# Mutating a nanobody against a bacterial CoA-binding protein

A tyrosine, with an arginine beside it and another a helical turn away, marks this site on a bacterial CoA-binding protein. Our binder is a 126-residue nanobody. None of its variants has been made or tested, so every structure and outcome here is a prediction.

Target: MSDKRQRVVVVGASPNPERYSNRAMRMLLEHGHEAIPVHPAVAQIEGVPACKSLAEVSGPVDTATLYVSPIRSSAMQEELLKLKPQRVIFNPGAENPALRDALESADIKTIEACTLVMLRTKQF

Starting binder: QVQLQESGGGLVAAGGSLRLSCAASGNTVRIDAFGWYRQAPGKERELVASILNKTLKNYADSVKGRFTISRDNAKNTVYLAMASLKPEDTAVYYCAAFIAPHEDDDSDDPDDFEYWGQGTQVTVSS

This is the structural model for those sequences.
């Protein structure tokens, strides 16, 4: 249950410690998860090398947590489908019904929830 | 601000039942999750049960099958129904409420997103 270590991709991770996607990186690492930041320009976030895109992520992914606008996540639909994470989380403000429907049609589970709250309540 | 008030604790014999209540007041419209936590003497506070998005429930292994969390959204109240109580369940029980922040919110202050009650004592006698 909540103690399983996951391999997590943080889409739209930020190097700014006041941003929720940076806080998610830190809390995922504190909970013993592998957290892979995806950011188009930054080389590393919280000491972890960043991937410039989802296409650079190799190996199986348990969760992709989205911190990007629906416009940006819609542009990533093909990459998300190829990645085939077991689950995609739409954080507050990142909700994308069309992408959600496409992911669920491909048997990728989705949830609309705050990753920080899920970690604090052992729902992650 | 959100204020949380627990009630329903007390002394109960082993095998008995109690129902804890946690009433939320103040700026409650954005509460996304509630949790029940407990702290026994000499131990760290631990999660007992949580409810996220009004539907997703989680329980500690030690209480699974015996405790049930539920939420009355009209009253902004969360409950913990505790059955088959054991002396090991003796602890102070705390209610917590969590507000899910949005990236376009004006506040990053943790005090705006996480709230705790003062706790209610549960004592289970052998």
């Amino acid at each position: 249950m909540s103690d399983k270590r996951q391999r997590v991709v943080v889409v739209g991770a930020s190097p700014n410690p006041e941003r929720y996607s940076n806080r998610a990186m830190r809390m995922l690492l504190e909970h013993g998860h592998e957290a892979i930041p995806v950011h188009p320009a930054v080389a590393q976030i919280e000491g972890v090398p960043a991937c410039k895109s989802l296409a650079e992520v190799s190996g199986p992914v348990d969760t992709a947590t989205l911190y990007v606008s629906p416009i940006r996540s819609s542009a990533m639909q093909e990459e998300l489908l190829k990645l085939k994470p077991q689950r995609v989380i739409f954080n507050p403000g990142a909700e994308n019904p069309a992408l959600r429907d496409a992911l669920e049609s491909a048997d990728i589970k989705t949830i609309e929830a705050c990753t920080l709250v899920m970690l604090r309540t052992k729902q992650f | 601000q959100v204020q949380l008030q627990e009630s329903g604790g007390g002394l109960v014999a082993a095998g008995g039942s109690l129902r804890l209540s946690c009433a939320a007041s103040g700026n409650t419209v954005r509460i996304d999750a509630f949790g029940w936590y407990r702290q026994a003497p000499g131990k760290e506070r631990e999660l007992v049960a949580s409810i996220l998005n009004k539907t997703l429930k989680n329980y500690a292994d030690s209480v699974k099958g015996r405790f049930t969390i539920s939420r009355d959204n009209a009253k902004n109240t969360v409950y913990l129904a505790m059955a088959s109580l054991k002396p090991e369940d003796t602890a102070v029980y705390y209610c917590a409420a969590f507000i899910a922040p949005h990236e376009d919110d004006d506040s990053d202050d943790p005090d705006d997103f996480e709230y705790w009650g003062q706790g209610t004592q549960v004592t289970v006698s052998s």

Numbering runs sequentially along each chain, not by an antibody scheme. Initially, the binder's CDR3 loop lies across that tyrosine, target Y20, and the helix bearing target V117 and R120, while CDR2 and the framework meet the target's C-terminal stretch. Each mutant is built on and compared with the best design so far, the incumbent.

## 1. N58Y

With N58Y, the binder is predicted to bind more readily. This CDR2 position gives up a hydrogen bond to the backbone of target K122, but the tyrosine still rests against K122 and also reaches target M1. The broader packing probably outweighs the lost bond, and this mutant becomes the incumbent.

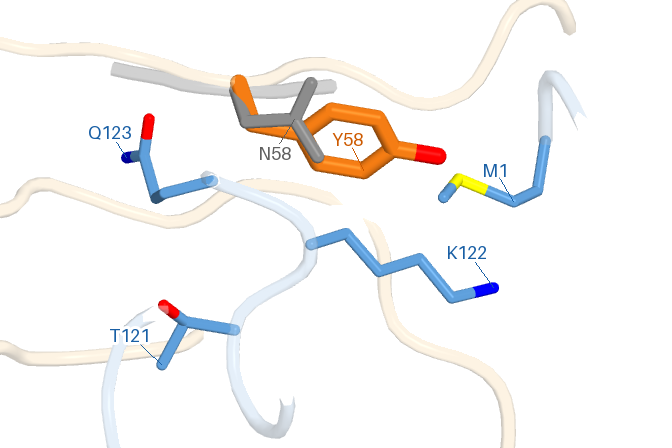
N58Y near target M1 and K122, with the old side chain gray, the new one orange and target residues blue. Each close-up shows one of several predicted models, with close polar atoms joined by dashes; some don't hold up in repeat predictions, and the text doesn't count them.

## 2. L52M/N53K/F98N

If the binder takes on L52M/N53K/F98N, its engagement is expected to be severely impaired. In the incumbent's CDR2, L52 touches target Q123 and N53 hydrogen-bonds to the backbone of target E112, while CDR3's F98 covers target V117, R120 and T121. The mutant cannot be placed reliably, so we drop it without blaming any single mutation.

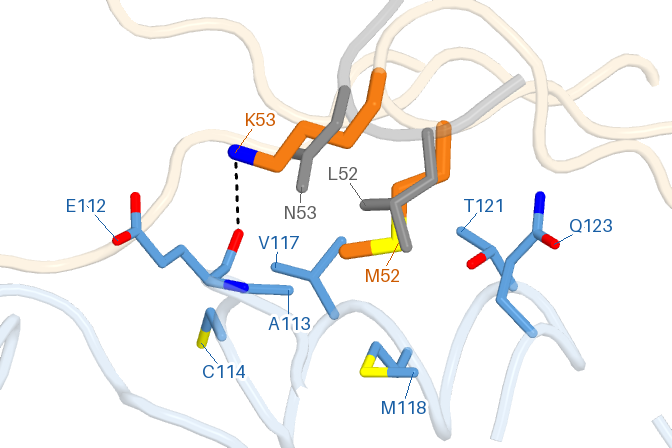
L52M and N53K near target E112, A113 and Q123.

## 3. D112V

As a result of D112V, predicted affinity decreases. This CDR3 aspartate has no stable partner on the target, whereas valine meets target L116, V117 and R120. However, contacts change along the loop: binder D111 gains salt bridges to target R23 and R120, while binder E103 loses its bridge to target R19, and backbone bonds to target Y20 and R23 disappear. The rearrangement may cost more than the packing earns, and D112 stays.

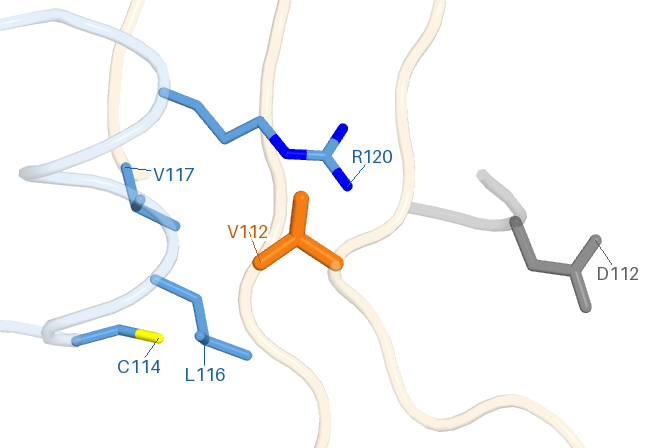
D112V near target L116, V117 and R120, with the old binder laid onto the new pose.

## 4. F98Y

Modelled binding deteriorates after F98Y. Either ring covers target V117, R120 and T121, but binder S107 loses its backbone bond to target Y20. The added hydroxyl may be awkward to bury, though the local contacts show no cause. We keep F98.

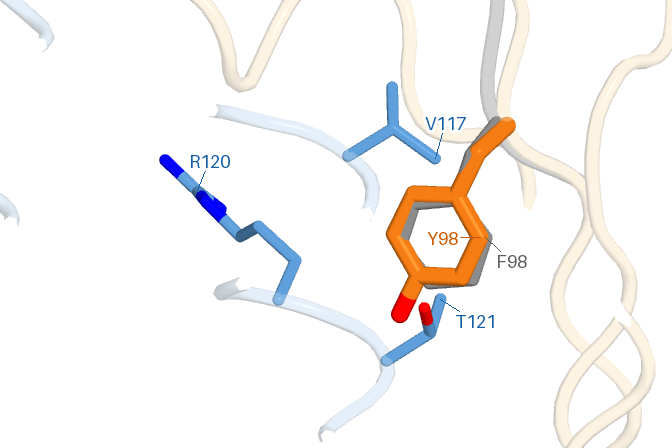
F98Y against target V117, R120 and T121.

## 5. I99P

I99P appears, in the prediction, to impair binding greatly. Binder I99 only grazes target V117, yet the mutant has no dependable pose and is discarded. Proline restricts the backbone and removes its amide hydrogen, so it may distort CDR3.

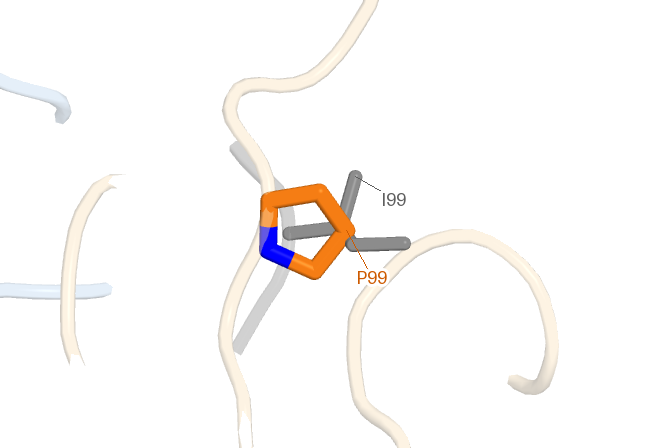
I99P, with no target residue near enough to draw.

## 6. N53Y

Carrying N53Y, the binder is predicted to bind far less readily. The asparagine that bonds to the backbone of target E112 is gone, and no trustworthy pose emerges. Lysine here also belongs to a much poorer mutant, suggesting that this spot suits a small polar side chain. N53 remains.

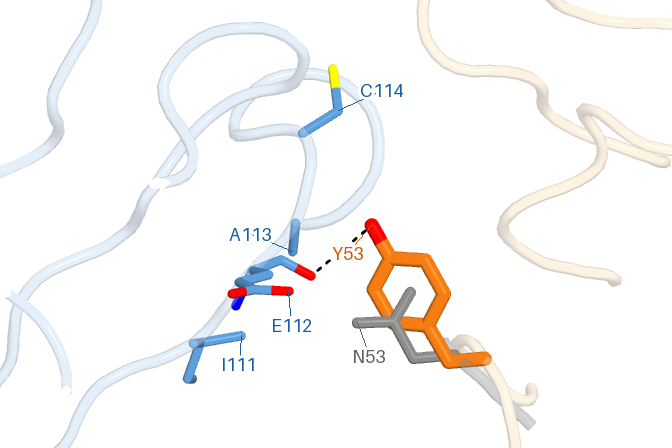
N53Y near target I111, E112, A113 and C114.

## 7. K57N/H102K/P110E

If the binder takes on K57N/H102K/P110E, predicted engagement is roughly preserved. CDR2 position 57 skims target Q123 either way. In CDR3, H102 and P110 give up packing on target P92 and R23, respectively, and their replacements make only glancing contact. The contacts do not explain why these losses cost so little. Without a gain, the incumbent stands.

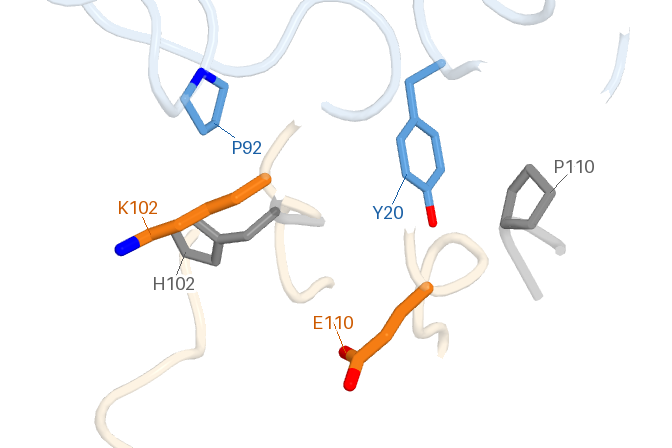
P110E and H102K with target Y20 and P92, the old binder overlaid on the new pose.

## 8. P101I/E103L/D108N

As a result of P101I/E103L/D108N, computed affinity increases. Binder I101 keeps the proline's contacts with target Y20 and C114. Binder L103 surrenders a salt bridge to target R19 but settles against target Y67, G93 and A94, while its backbone bonds to R19 and P92. Binder N108 removes a negative charge near target E18, although binder D106 now approaches that glutamate.

New packing and reduced repulsion are both plausible causes, and we cannot separate them. All three CDR3 mutations enter the incumbent.

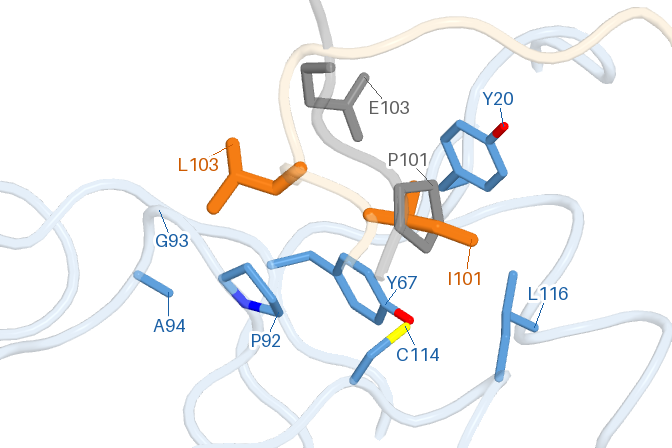
E103L and P101I with target Y20, Y67, G93, A94 and C114, the old binder overlaid on the new pose.

## 9. N108G

Predicted binding weakens after N108G. The asparagine merely brushes target E18, while glycine makes backbone bonds to target Y20 and R23. Yet binder L103 and S107 lose their backbone bonds to target R19 and E18, respectively. Glycine's freedom perhaps lets the loop settle less favorably, and N108 is retained.

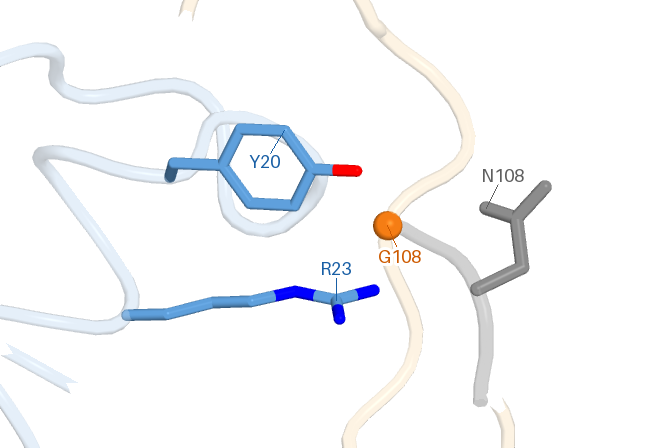
N108G near target Y20 and R23, with the old binder superposed on the new pose.

## 10. S107P

S107P appears to impair modelled binding. Binder S107 pairs its backbone with that of target E18, lies against target Y20 and hydrogen-bonds to target R23. Proline keeps only a faint touch on E18, plausibly because it has neither a hydroxyl nor an amide hydrogen. The serine stays.

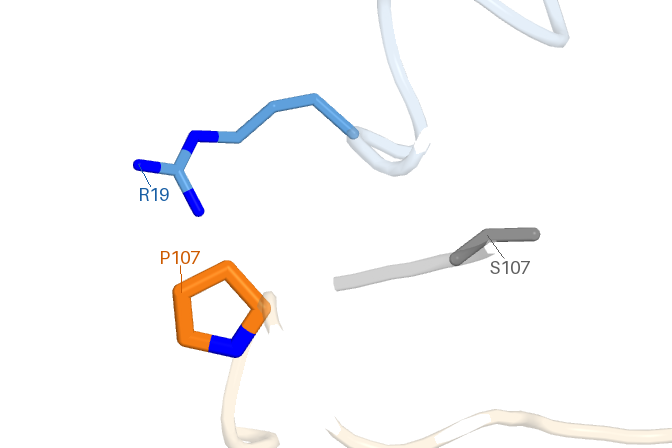
S107P near target R19, with the old binder superposed on the new pose.

## 11. D32I/D112L

Given D32I/D112L, the binder is expected to bind much less readily. In CDR1, isoleucine turns a marginal contact with target V117 into packing. Binder D112, however, now hydrogen-bonds to target Y20 and forms a salt bridge with target R23 in the incumbent, and leucine offers only a backbone bond to Y20. The pose shifts, and binder I101 and L103 lose their packing on target Y20 and Y67. Either mutation could be responsible, and neither is kept.

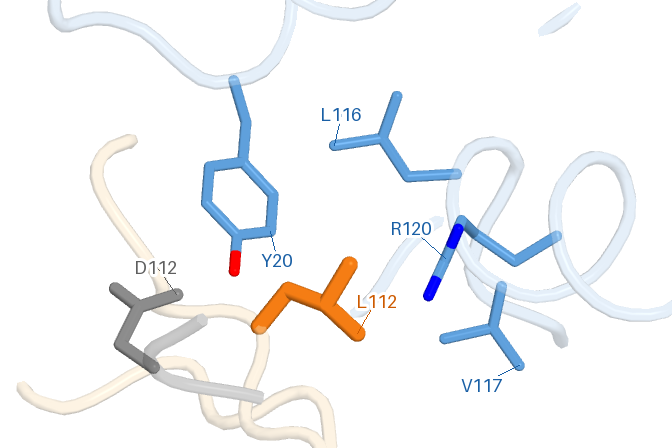
D112L near target Y20, L116, V117 and R120, with the old binder laid onto the new pose.

## 12. H102A

If the binder takes on H102A, its engagement is predicted to suffer. Histidine spans target P92 and G93, while alanine reaches only P92, and binder S107 loses its hold on target E18 and Y20. Since lysine is tolerated here in mutant 7, albeit in a different context, size may matter more than the ring itself. We keep H102.

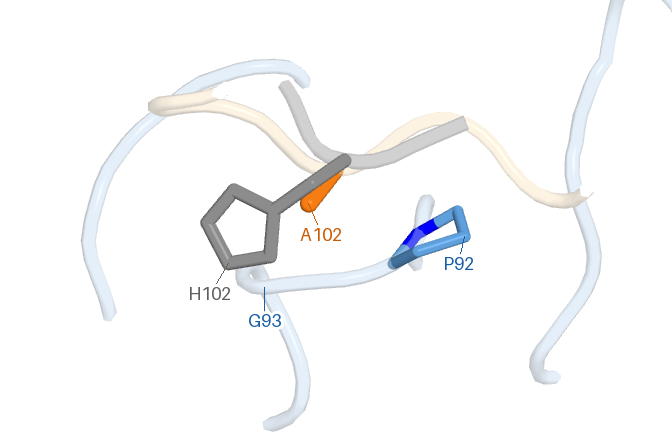
H102A beside target P92 and G93.

## 13. D111G

As a result of D111G, predicted affinity falls. This CDR3 aspartate hardly meets target R23, and glycine makes no lasting contact. Farther away, binder L103 loses its backbone bond to target R19, and binder D105 leaves target Y20. As at position 108, added flexibility may unsettle the loop, and the incumbent is unchanged.

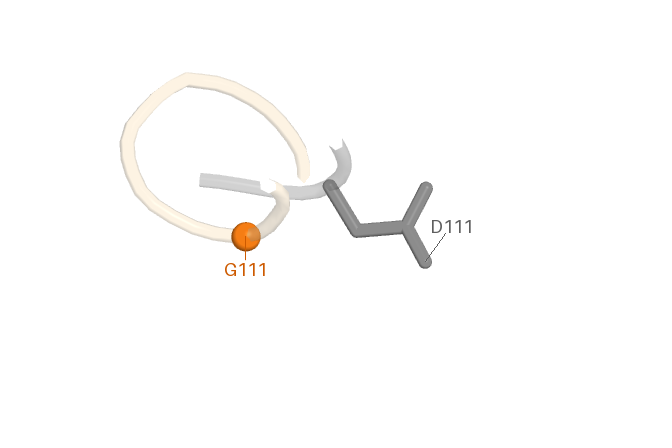
D111G, with no target residue close enough to show.

## 14. D32Q/L103R

Computed binding improves greatly after D32Q/L103R. Where binder D32 only grazes the surface, the longer glutamine rests on target A113 and hydrogen-bonds to the backbone of target C114. Binder R103 preserves leucine's contacts, extends to target V68 and S69, and bonds to the backbone of target Y67.

Both side chains combine reach with a polar tip, which probably suits exposed backbone, though their separate contributions are unknown. This mutant becomes the incumbent.

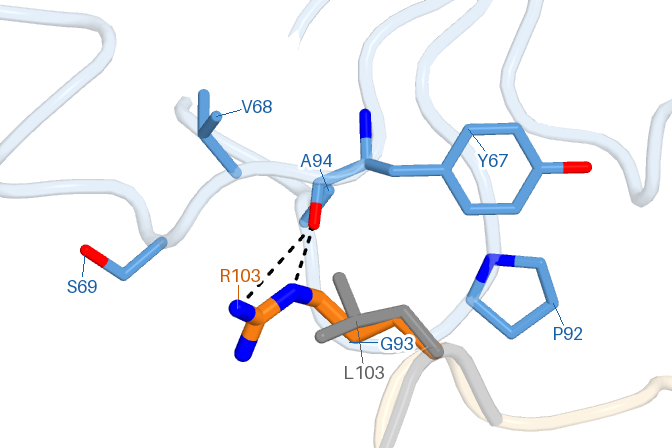
L103R among target Y67, V68, S69, P92, G93 and A94.

## 15. D112L

D112L on its own appears to impair predicted binding. The aspartate's bonds to target Y20 and R23 give way to faint contacts with target R23, V117 and R120, and binder I101 comes off target Y20 and C114. Every hydrophobic replacement tried here accompanies losses elsewhere in CDR3, suggesting that aspartate helps organize the loop. D112 stays.

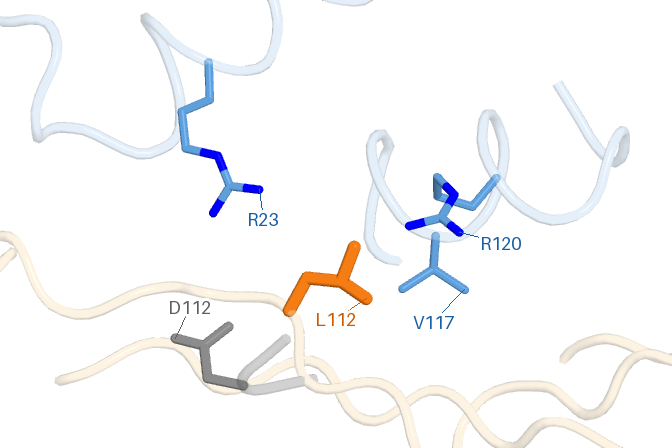
D112L near target R23, V117 and R120, with the old binder overlaid on the new pose.

## 16. F113S

With F113S, the binder is modelled as binding less readily. This CDR3 ring lies across target R23, L116, V117 and R120, whereas serine offers just a hydrogen bond to R120. That seems poor compensation for the lost nonpolar surface, and F113 is retained.

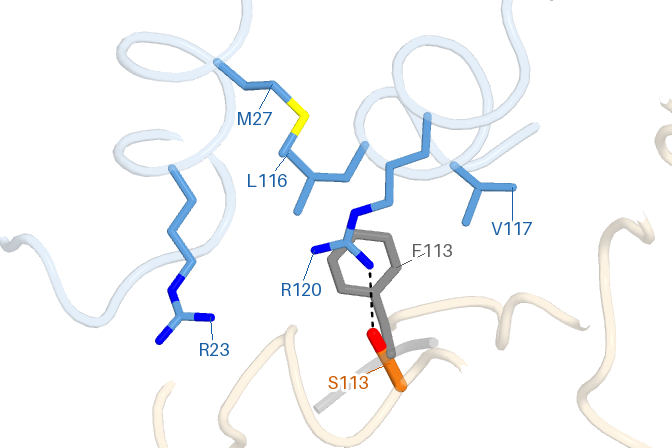
F113S near target R23, M27, L116, V117 and R120.

## 17. N53D/L56F/E114D

If the binder takes on N53D/L56F/E114D, predicted engagement drops sharply. Binder F56 adds packing on target I111, and binder D114 keeps the salt bridge to target R120. But binder D53 loses the bond to the backbone of target E112, and binder D109 and D112 lose their bonds to target R23. Aspartate lacks asparagine's side-chain donor, making N53D a reasonable but unproven suspect. None of these mutations is kept.

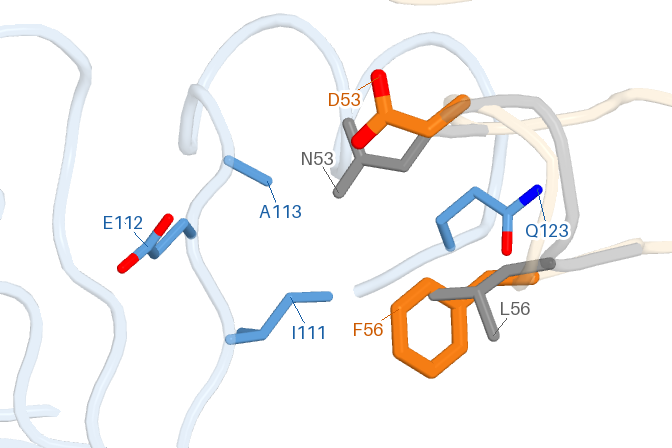
L56F and N53D near target I111, E112, A113 and Q123.

## What the predictions favor

The best design is mutant 14, which carries D32Q/N58Y/P101I/E103R/D108N relative to the start and is predicted to bind far better.

Final binder: QVQLQESGGGLVAAGGSLRLSCAASGNTVRIQAFGWYRQAPGKERELVASILNKTLKYYADSVKGRFTISRDNAKNTVYLAMASLKPEDTAVYYCAAFIAIHRDDDSNDPDDFEYWGQGTQVTVSS

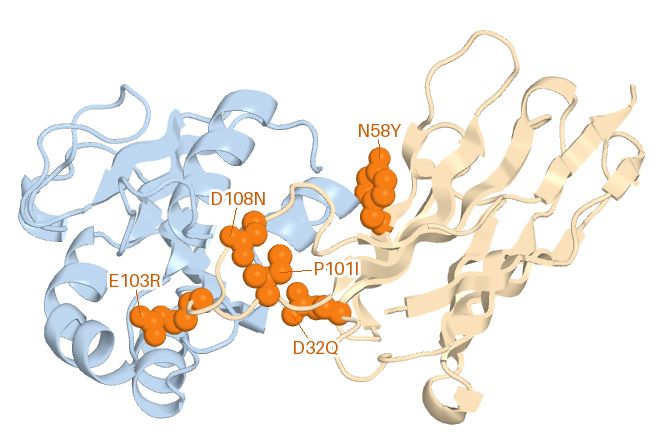
The final complex, with the target pale blue, the binder pale orange and side chains that differ from the start as orange spheres.

On the target's helix from L116 to T121, the predictions favor phenylalanines at binder positions 98 and 113, with binder E114 pairing with target R120. Nearby, they favor a tyrosine at binder 58 against target K122 and a small amide at binder 53 facing the backbone of target E112.

Long side chains with hydrogen-bonding tips, binder Q32 and R103, are favored as a pair, reaching the backbone of target C114 and Y67. Around target Y20 and R23, the preferred binder has hydrophobic I101, small polar S107 and acidic D112, while its H102 covers target P92 and G93.

The predictions argue against proline at binder 99 or 107, glycine at 108 or 111, and valine or leucine at 112. A new local contact is a poor bargain if the rest of CDR3 loses its hold on the target.